Target, response regulator receiver protein from Hyphomicrobiales: MIAQASHTFAIVDDDKRVLEGLRELLESVGYVAKTYRSPSAFLNSGELNTCDCVITDIKMEAMDGFELEQAVRGQEPGKPMILMTGRTDIEDRGYVGADDHRVFMRKPLNSQALLQAITRLLAFPR

Starting minibinder: SVDDIDVDSLSDEELDAEIDRLRAILAKNPRGRAIANFAVGFAYTIEEKRVALRELIEAVKAQ

The two are predicted to dock like this:
């Protein structure tokens, strides 16, 4: 039974349209998605202990996604993360290579590219 | 009808109109609606709308 259990994603973004779009996309392919309007809402929820991957925007008002990543790593060092950026030069420079549990993706995200990145990210050993 | 769209030539208003048209086509099934809502969720600037429209075009072709 658990062998077919779906992966759970925590999605953090202060833009409700992004949250709903990501949730619907992930659910459409069989994943479970839980959405949070802020890093504090996510960190207070306890979901970090149970989710398989965190998807977060970098540019957020109170705490940016790099700060969120730092908090996540402090609690769950190997937690897979996707950080969404509007900065093209980060993605163009291949900034992902030093950490197998972290992927940067330039916004706007392409649905196929996101799903492929998720598959690769979840395949890494823990 | 999607094969003839020159995304780069469209004005902001034309982008909005084409995005709305393709969203209506895609909304006829749950997977298409999910893809459309995902793409539009990022589309605030003209260039972001061009990216979204290209994704919607590909999604319509895949139906």

All structures and binding changes described here were predicted by computation, not measured.

## Variant 1

Glu48→Gln/Val51→Ala was a predicted loss for binding. Both original residues lay in the binder's third helix and rested against Pro108 in a target loop, and the variant could not be placed reliably on the target. Alanine may have covered the proline ring too poorly, but that effect could not be separated from the removal of the glutamate's charge. The starting design remained the running best.

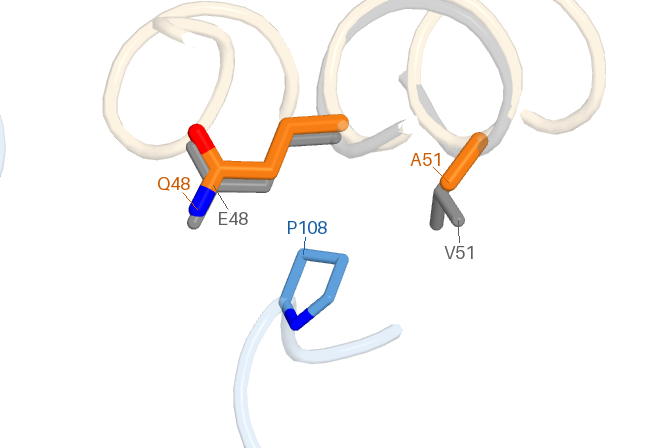
Binder Glu48→Gln/Val51→Ala near target Pro108, with old side chains in gray, new ones in orange and target residues in blue. Only one of the repeated predictions is pictured each time, with dashes for its possible hydrogen bonds; only those that persist from model to model count as bonds in the text.

## Variant 2

Phe42→Ala/Tyr44→Lys appeared to impair modelled binding severely. From the loop after the binder's second helix, Phe42 had contacted target Val18, Met84, Lys107, Pro108 and Leu109, while Tyr44 had hydrogen-bonded to target Asp15 and Arg17. No dependable complex emerged for the variant. Loss of the large nonpolar ring was a plausible cause, although a lysine near target Arg17 could also have contributed.

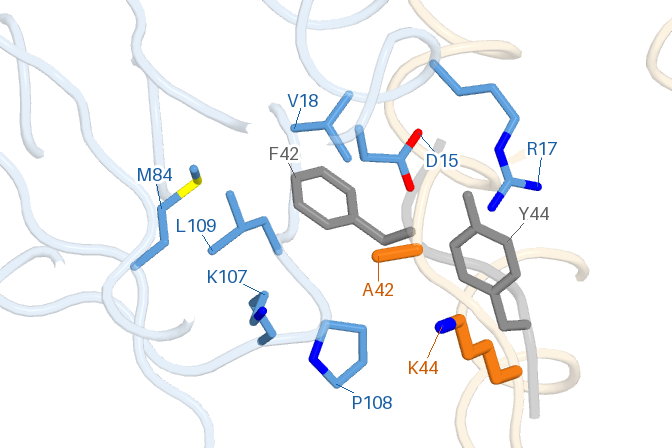
Binder Phe42→Ala/Tyr44→Lys with target Asp15, Arg17, Val18, Met84 and Lys107 to Leu109.

## Variant 3

With Ala43→Leu/Glu55→Arg, the binder was predicted to hold the target far less firmly. Binder Ala43, in the loop, had only grazed target Arg17, whereas Glu55, in the third helix, had lain against target Asn110 and hydrogen-bonded to the backbone and side chain of Ser111. The variant's placement was uncertain. An arginine side chain cannot accept hydrogen bonds as a carboxylate does, which may explain part of the decline.

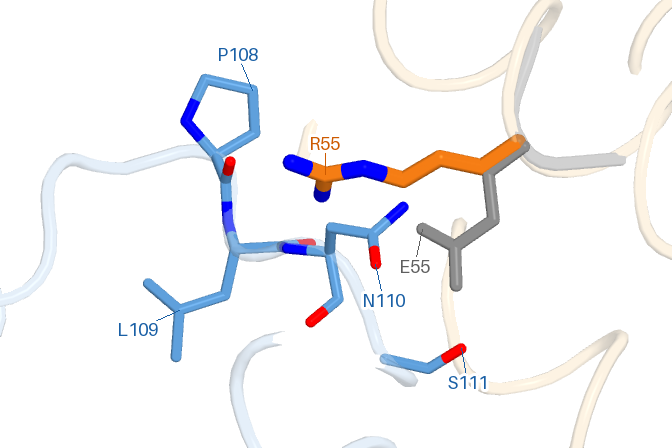
Binder Glu55→Arg, superimposed on the earlier design's pose, beside target Pro108 to Ser111.

## Variant 4

The Phe42→Tyr variant, set against the running best, was a much weaker binder in the prediction. The mutation added only a hydroxyl to the ring lodged among target Val18, Met84 and Lys107 to Leu109, yet no well-defined binding mode remained. In this background, the largely nonpolar site apparently could not accommodate a longer side chain with a polar tip.

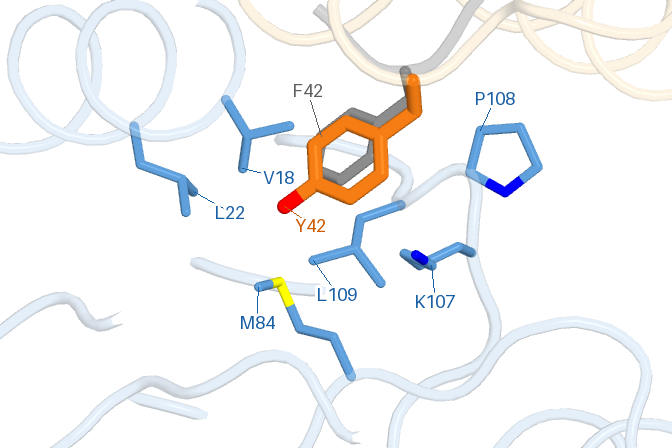
Binder Phe42→Tyr among target Val18, Leu22, Met84 and Lys107 to Leu109.

## Variant 5

For Phe38→Trp/Glu55→His, expected affinity showed a decline from the running best. Phe38, in the binder's second helix, had bridged target Gly21, Leu22 and Leu25 on one side and Leu109, Asn110, Ser111 and Leu114 on the other. The new contacts could not be assigned with confidence. Tryptophan may have been too bulky for this space, and histidine may have failed to replace the glutamate's hydrogen bonds to target Ser111.

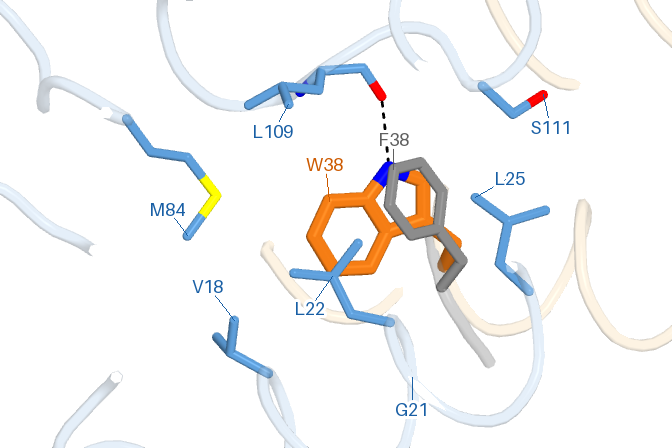
Binder Phe38→Trp with target Gly21, Leu22, Leu25, Leu109 and Ser111.

## Variant 6

Predicted affinity for the Gly41→Val variant went up. Glycine, at the end of the binder's second helix, had made only glancing contact with target Asp15, Arg17 and Val18, whereas valine packed against Val18. The added nonpolar contact, perhaps helped by a less flexible backbone, seemingly outweighed two losses: binder Tyr44 gave up its hydrogen bond and packing with target Asp15, and binder Phe38 left target Asn110. This variant became the running best.

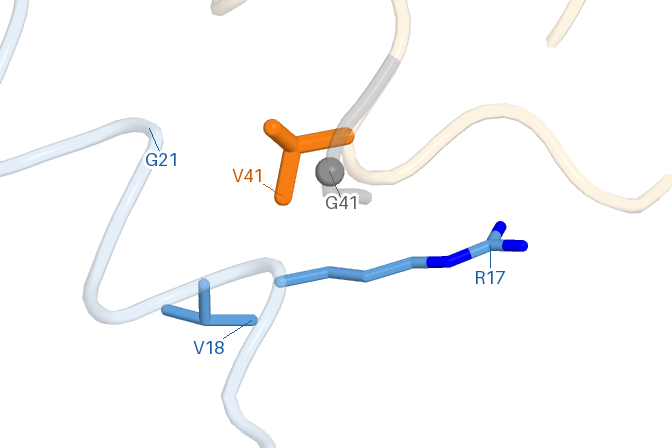
Binder Gly41→Val facing target Arg17, Val18 and Gly21.

## Variant 7

Arg33→Tyr/Tyr44→Gln was a computed loss for binding. Binder position 33, in the second helix, only brushed target Glu24 before and after, and Gln44 kept a faint contact with target Arg17 but none with Asp15. These marginal contacts explained little. Elsewhere, binder Arg31 lost its hydrogen bond to the backbone of target Ser28, which may have contributed.

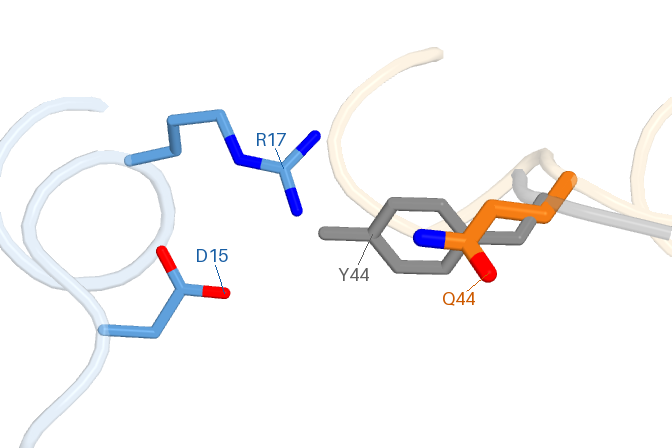
Binder Tyr44→Gln beside target Asp15 and Arg17.

## Variant 8

Phe42→Ile/Tyr44→Ile appeared to weaken predicted binding greatly. In the running best, binder Phe42 lay against target Val18 and Lys107 to Leu109, while Tyr44 scarcely reached the target. The variant found no convincing position. Isoleucine is nonpolar but shorter and branched, so it may have fitted the ring's site poorly, although the two mutations were not tested separately.

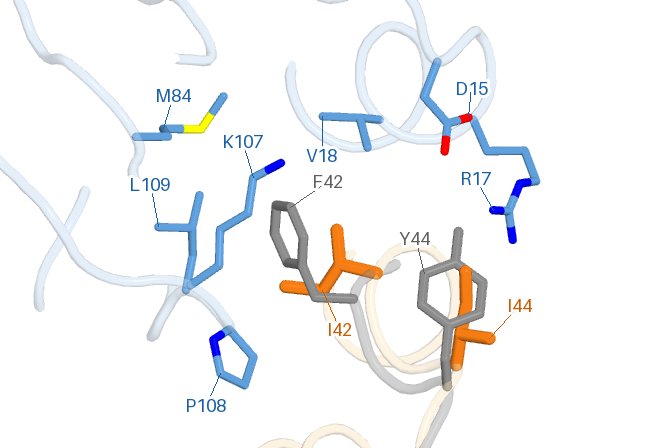
Binder Phe42→Ile/Tyr44→Ile with target Asp15, Arg17, Val18, Met84 and Lys107 to Leu109.

## Variant 9

With Phe38→Leu, the binder was expected to hold the target about as firmly. Leucine kept the contacts with target Gly21, Leu22 and Leu25 but did not reach Leu109 or Ser111, and binder Arg31 lost its bond to target Ser28. New packing of binder Ala34, Ile35 and Val41 against target Leu25, Ser111 and Arg17, respectively, may have compensated. An aromatic ring thus seemed dispensable here, but the mutation was not kept in this step.

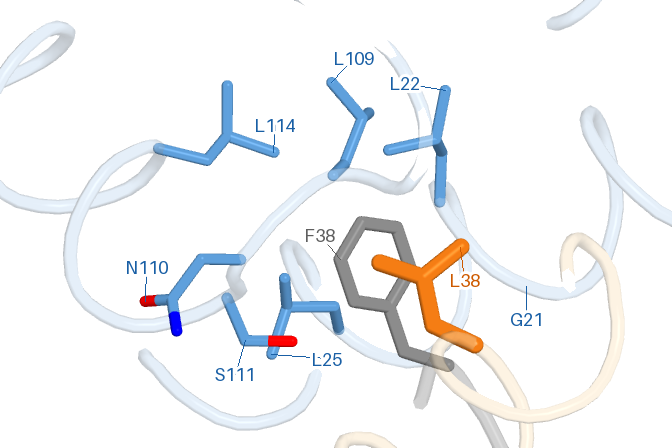
Binder Phe38→Leu among target Gly21, Leu22, Leu25, Leu109 and Ser111.

## Variant 10

The Arg31→Leu/Phe42→Glu variant was modelled as a far weaker binder than the running best. Leu31, in the binder's second helix, traded the hydrogen bond to target Ser28 for slight contact with Leu25, Ser28 and Val29. Binder Glu42 formed a salt bridge with target Lys107, but lost Pro108 and Leu109 and sat near the negatively charged Asp15. The salt bridge probably could not offset the repulsion and the lost contacts.

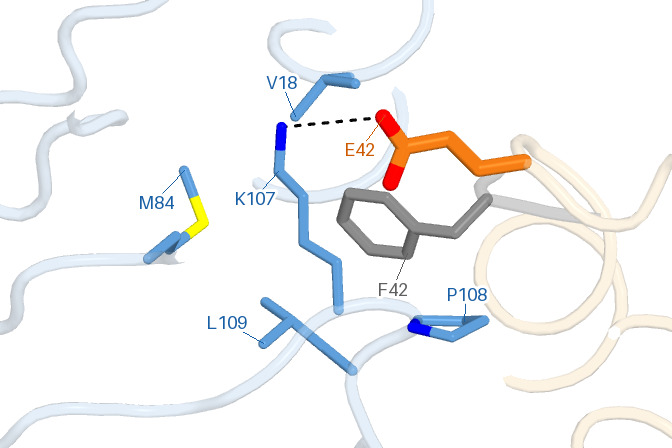
Binder Phe42→Glu with target Val18, Met84 and Lys107 to Leu109.

## Variant 11

For Phe42→Tyr, now in the Val41 background, computed affinity showed a decline from the running best. Tyrosine contacted the same target residues as phenylalanine, namely Val18, Lys107, Pro108 and Leu109, so the contacts did not explain the result. One possibility was the cost of taking a hydroxyl out of water without giving it a hydrogen-bond partner.

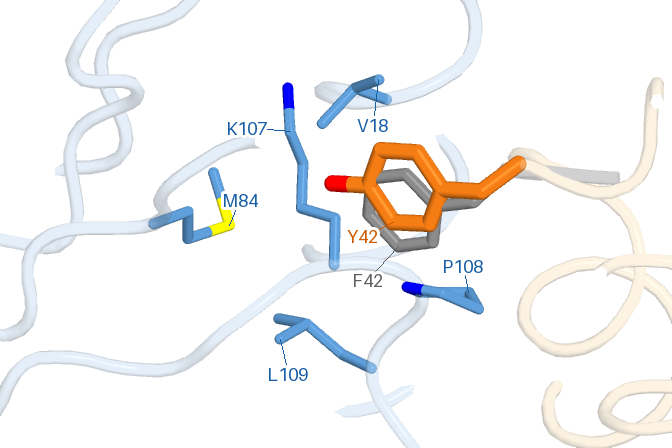
Binder Phe42→Tyr against target Val18, Met84 and Lys107 to Leu109.

## Variant 12

Predicted affinity for the Asn37→Tyr variant went down. Asn37, in the binder's second helix, had touched and hydrogen-bonded to target Glu24, whereas tyrosine lay over Glu20 and Gly21, a turn earlier on that target helix. Binder Val41 gained contact with target Arg17, but binder Phe38 lost target Gly21 and binder Arg31 lost target Ser28. The large ring seemed both to sacrifice a polar interaction and to disturb its neighbours.

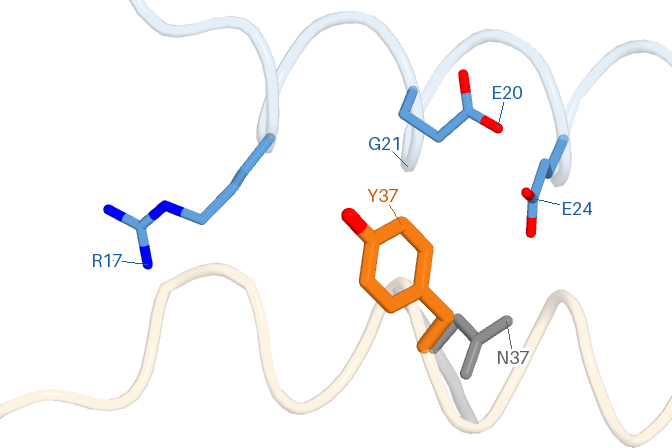
Binder Asn37→Tyr facing target Arg17, Glu20, Gly21 and Glu24.

## Variant 13

Arg33→Ile/Phe38→Tyr was a large predicted loss for binding. Binder Ile33 made no lasting contact where arginine had skimmed target Glu24. Binder Tyr38 kept target Leu22, Leu25, Leu109 and Ser111 and added a hydrogen bond to the Leu109 backbone, but no longer covered Gly21. The hydroxyl may have displaced the ring, although these modest changes did not readily account for the size of the decline.

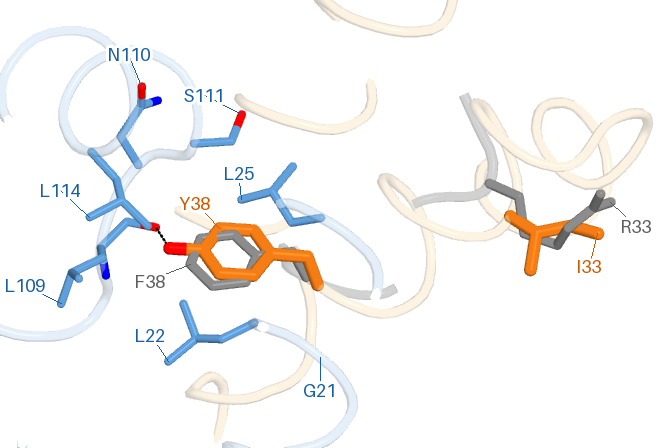
Binder Arg33→Ile/Phe38→Tyr with target Gly21, Leu22, Leu25, Leu109 and Ser111.

## Variant 14

Phe42→Val/Tyr44→Glu appeared to impair computed binding heavily. The ring's contacts with target Val18 and Lys107 to Leu109 gave way to a poorly defined complex. Valine was probably too short to span that site, and glutamate may have brought an unfavorable charge toward target Asp15, despite the nearby Arg17.

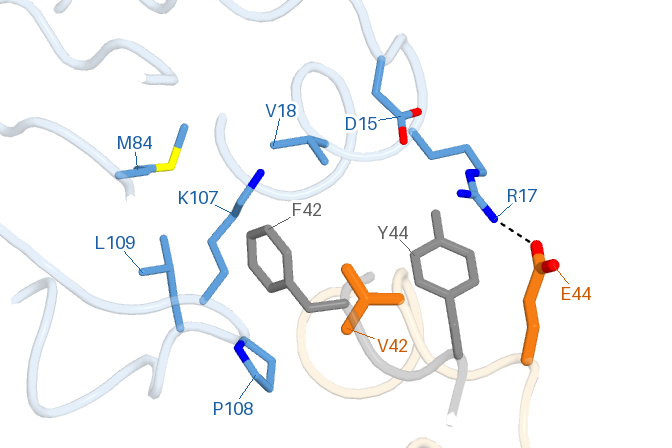
Binder Phe42→Val/Tyr44→Glu with target Asp15, Arg17, Val18, Met84 and Lys107 to Leu109.

## Variant 15

With Phe38→Tyr/Phe42→Ile, the modelled binder held the target much less firmly. The two phenylalanines had together covered the target helix from Val18 to Leu25 and the loop around Leu109, and without them no trustworthy arrangement was found. Each mutation had already appeared in another sharply declining pair, but neither was tested alone, so their shares remained unknown.

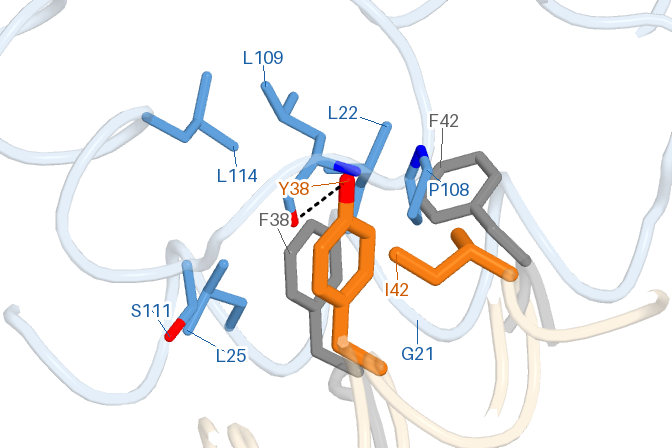
Binder Phe38→Tyr/Phe42→Ile among target Gly21, Leu22, Leu25, Pro108 and Leu109.

## Variant 16

The Phe42→Pro/Glu48→Ser variant, set against the running best, was predicted to be a far weaker binder. Binder Phe42 had filled the site by target Val18, and binder Glu48 had by this stage formed a salt bridge with target Arg87. The variant's orientation was unresolved. Proline removed the aromatic ring and may have distorted the loop, while serine could not supply the charge.

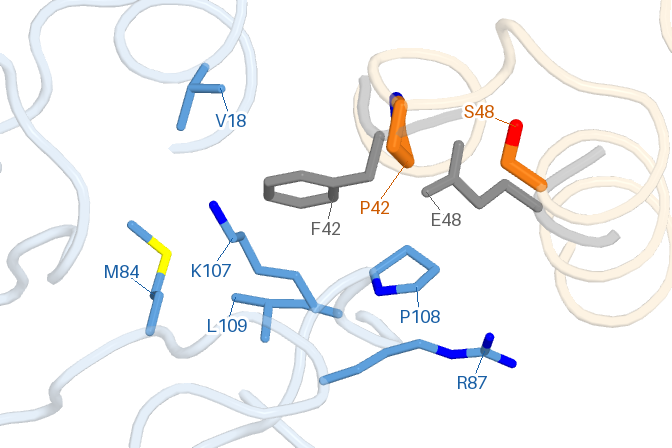
Binder Phe42→Pro/Glu48→Ser with target Val18, Met84, Arg87 and Lys107 to Leu109.

## Variant 17

For Phe42→Tyr/Glu55→Phe, expected affinity showed an improvement over the running best. The binder shifted, leaving Tyr42 against target Gly86 and Lys107, while Phe55 exchanged the glutamate's hydrogen bonds for packing with target Leu25 and Ser111. Binder Arg31 left target Ser28 for a salt bridge with Glu24, and binder Ala34 reached target Glu20. Binder Asn37 lost its bond to target Glu24, and binder Phe38 lost target Leu25.

Because Phe42→Tyr alone had lowered predicted affinity in the same background, Phe55 made the difference, possibly by favoring a pose that suited tyrosine. Whether Phe55 needed Tyr42 was not tested. Both mutations were carried forward.

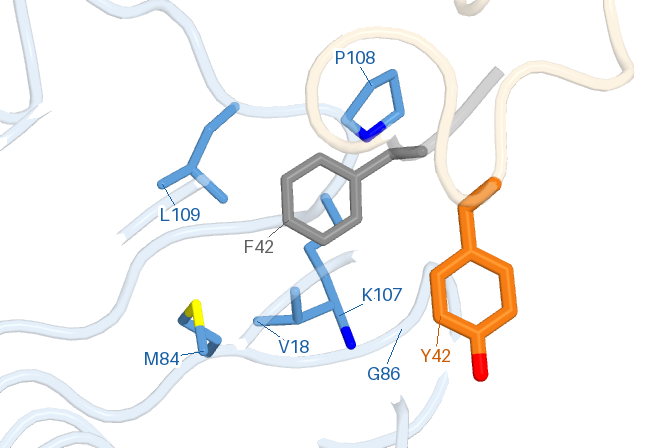
Binder Phe42→Tyr with target Val18, Met84, Gly86 and Lys107 to Leu109.

## Variant 18

Predicted affinity for the Ala52→Leu/Glu58→Lys variant went down sharply. In the binder's third helix, Ala52 had been just within reach of target Pro108, and Glu58 had touched and hydrogen-bonded to target Gln112. No credible complex was obtained. Leucine may have crowded the target loop, or the charge reversal may have broken the polar contact.

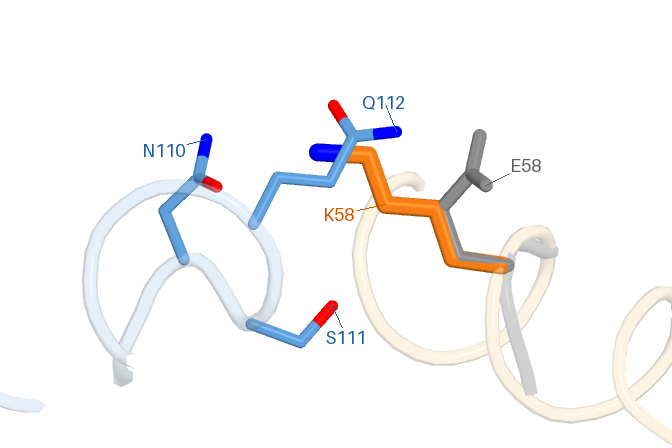
Binder Glu58→Lys, superimposed on the earlier design's pose, beside target Asn110, Ser111 and Gln112.

## Variant 19

Phe38→Leu/Ile46→Pro was a predicted gain for binding. Binder Leu38 kept target Gly21 and Leu22, released Val18 and Leu109, and picked up Leu25. The pose shifted again: binder Arg31 returned to hydrogen-bond with target Ser28, binder Arg33 took over the salt bridge with target Glu24, and binder Ala34 left target Glu20.

Binder position 46, early in the third helix, made no persistent target contact before or after, so any effect of proline was presumably indirect, perhaps through a stiffer backbone. Phe38→Leu had been about neutral in a different background, so neither mutation could be credited alone. Both were kept.

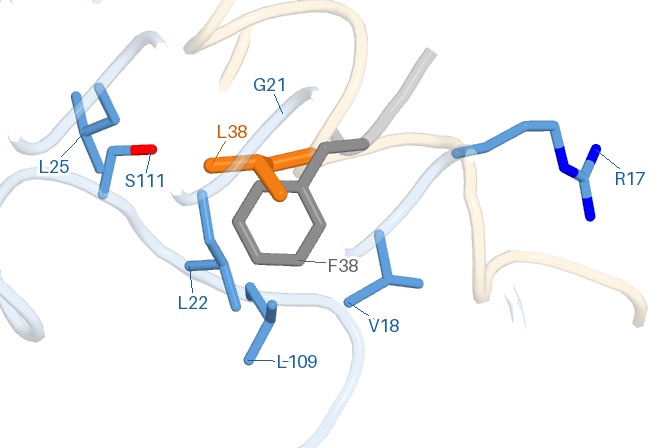
Binder Phe38→Leu with target Val18, Gly21, Leu22, Leu25 and Leu109.

## Final design

The best design overall was variant 19, which carried Phe38→Leu/Gly41→Val/Phe42→Tyr/Ile46→Pro/Glu55→Phe. Its interface was modelled with confidence, and its predicted binding was far better than that of the starting design.

Final sequence: SVDDIDVDSLSDEELDAEIDRLRAILAKNPRGRAIANLAVVYAYTPEEKRVALRFLIEAVKAQ

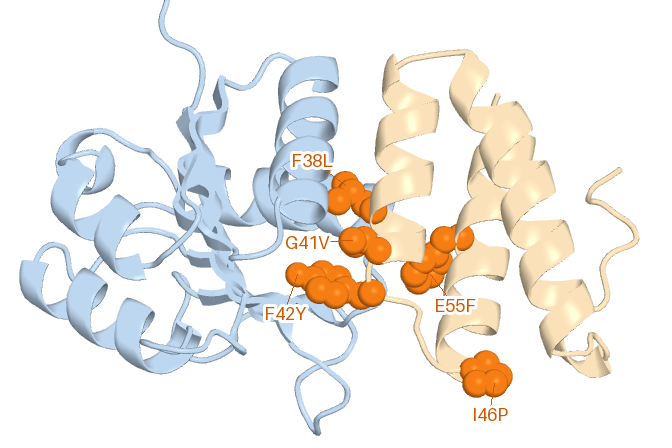
The final complex, with the target in pale blue, the binder in pale orange and side chains that differ from the start as orange spheres.

The predictions favored nonpolar coverage of the target helix from Val18 to Leu25 and of the loop from Lys107 to Asn110. Binder position 38 suited leucine or phenylalanine against target Gly21 and Leu22, and position 41 favored valine over glycine against target Val18. Binder position 42 favored an aromatic ring. Tyrosine fared well there only alongside Phe55, and in the final complex it hydrogen-bonded to target Asp13 while contacting Val18, Lys107 and Leu109. Binder Phe55 covered target Pro108 to Asn110, with binder Glu48 and Val51 also resting on the proline. At the polar edge, binder Arg31 and Arg33 paired with target Ser28 and Glu24, respectively.

The predictions disfavored tyrosine at binder position 37, and at position 42 without Phe55. On the weaker evidence of paired mutations, they also argued against small, branched, acidic or proline side chains at 42, tryptophan or tyrosine at 38, arginine or histidine at 55, replacing Arg31 or Arg33, and the changes tried at 48, 51, 52 and 58. These preferences depended on context, so a mutation that brought no predicted gain alone could merit another test beside different neighbours.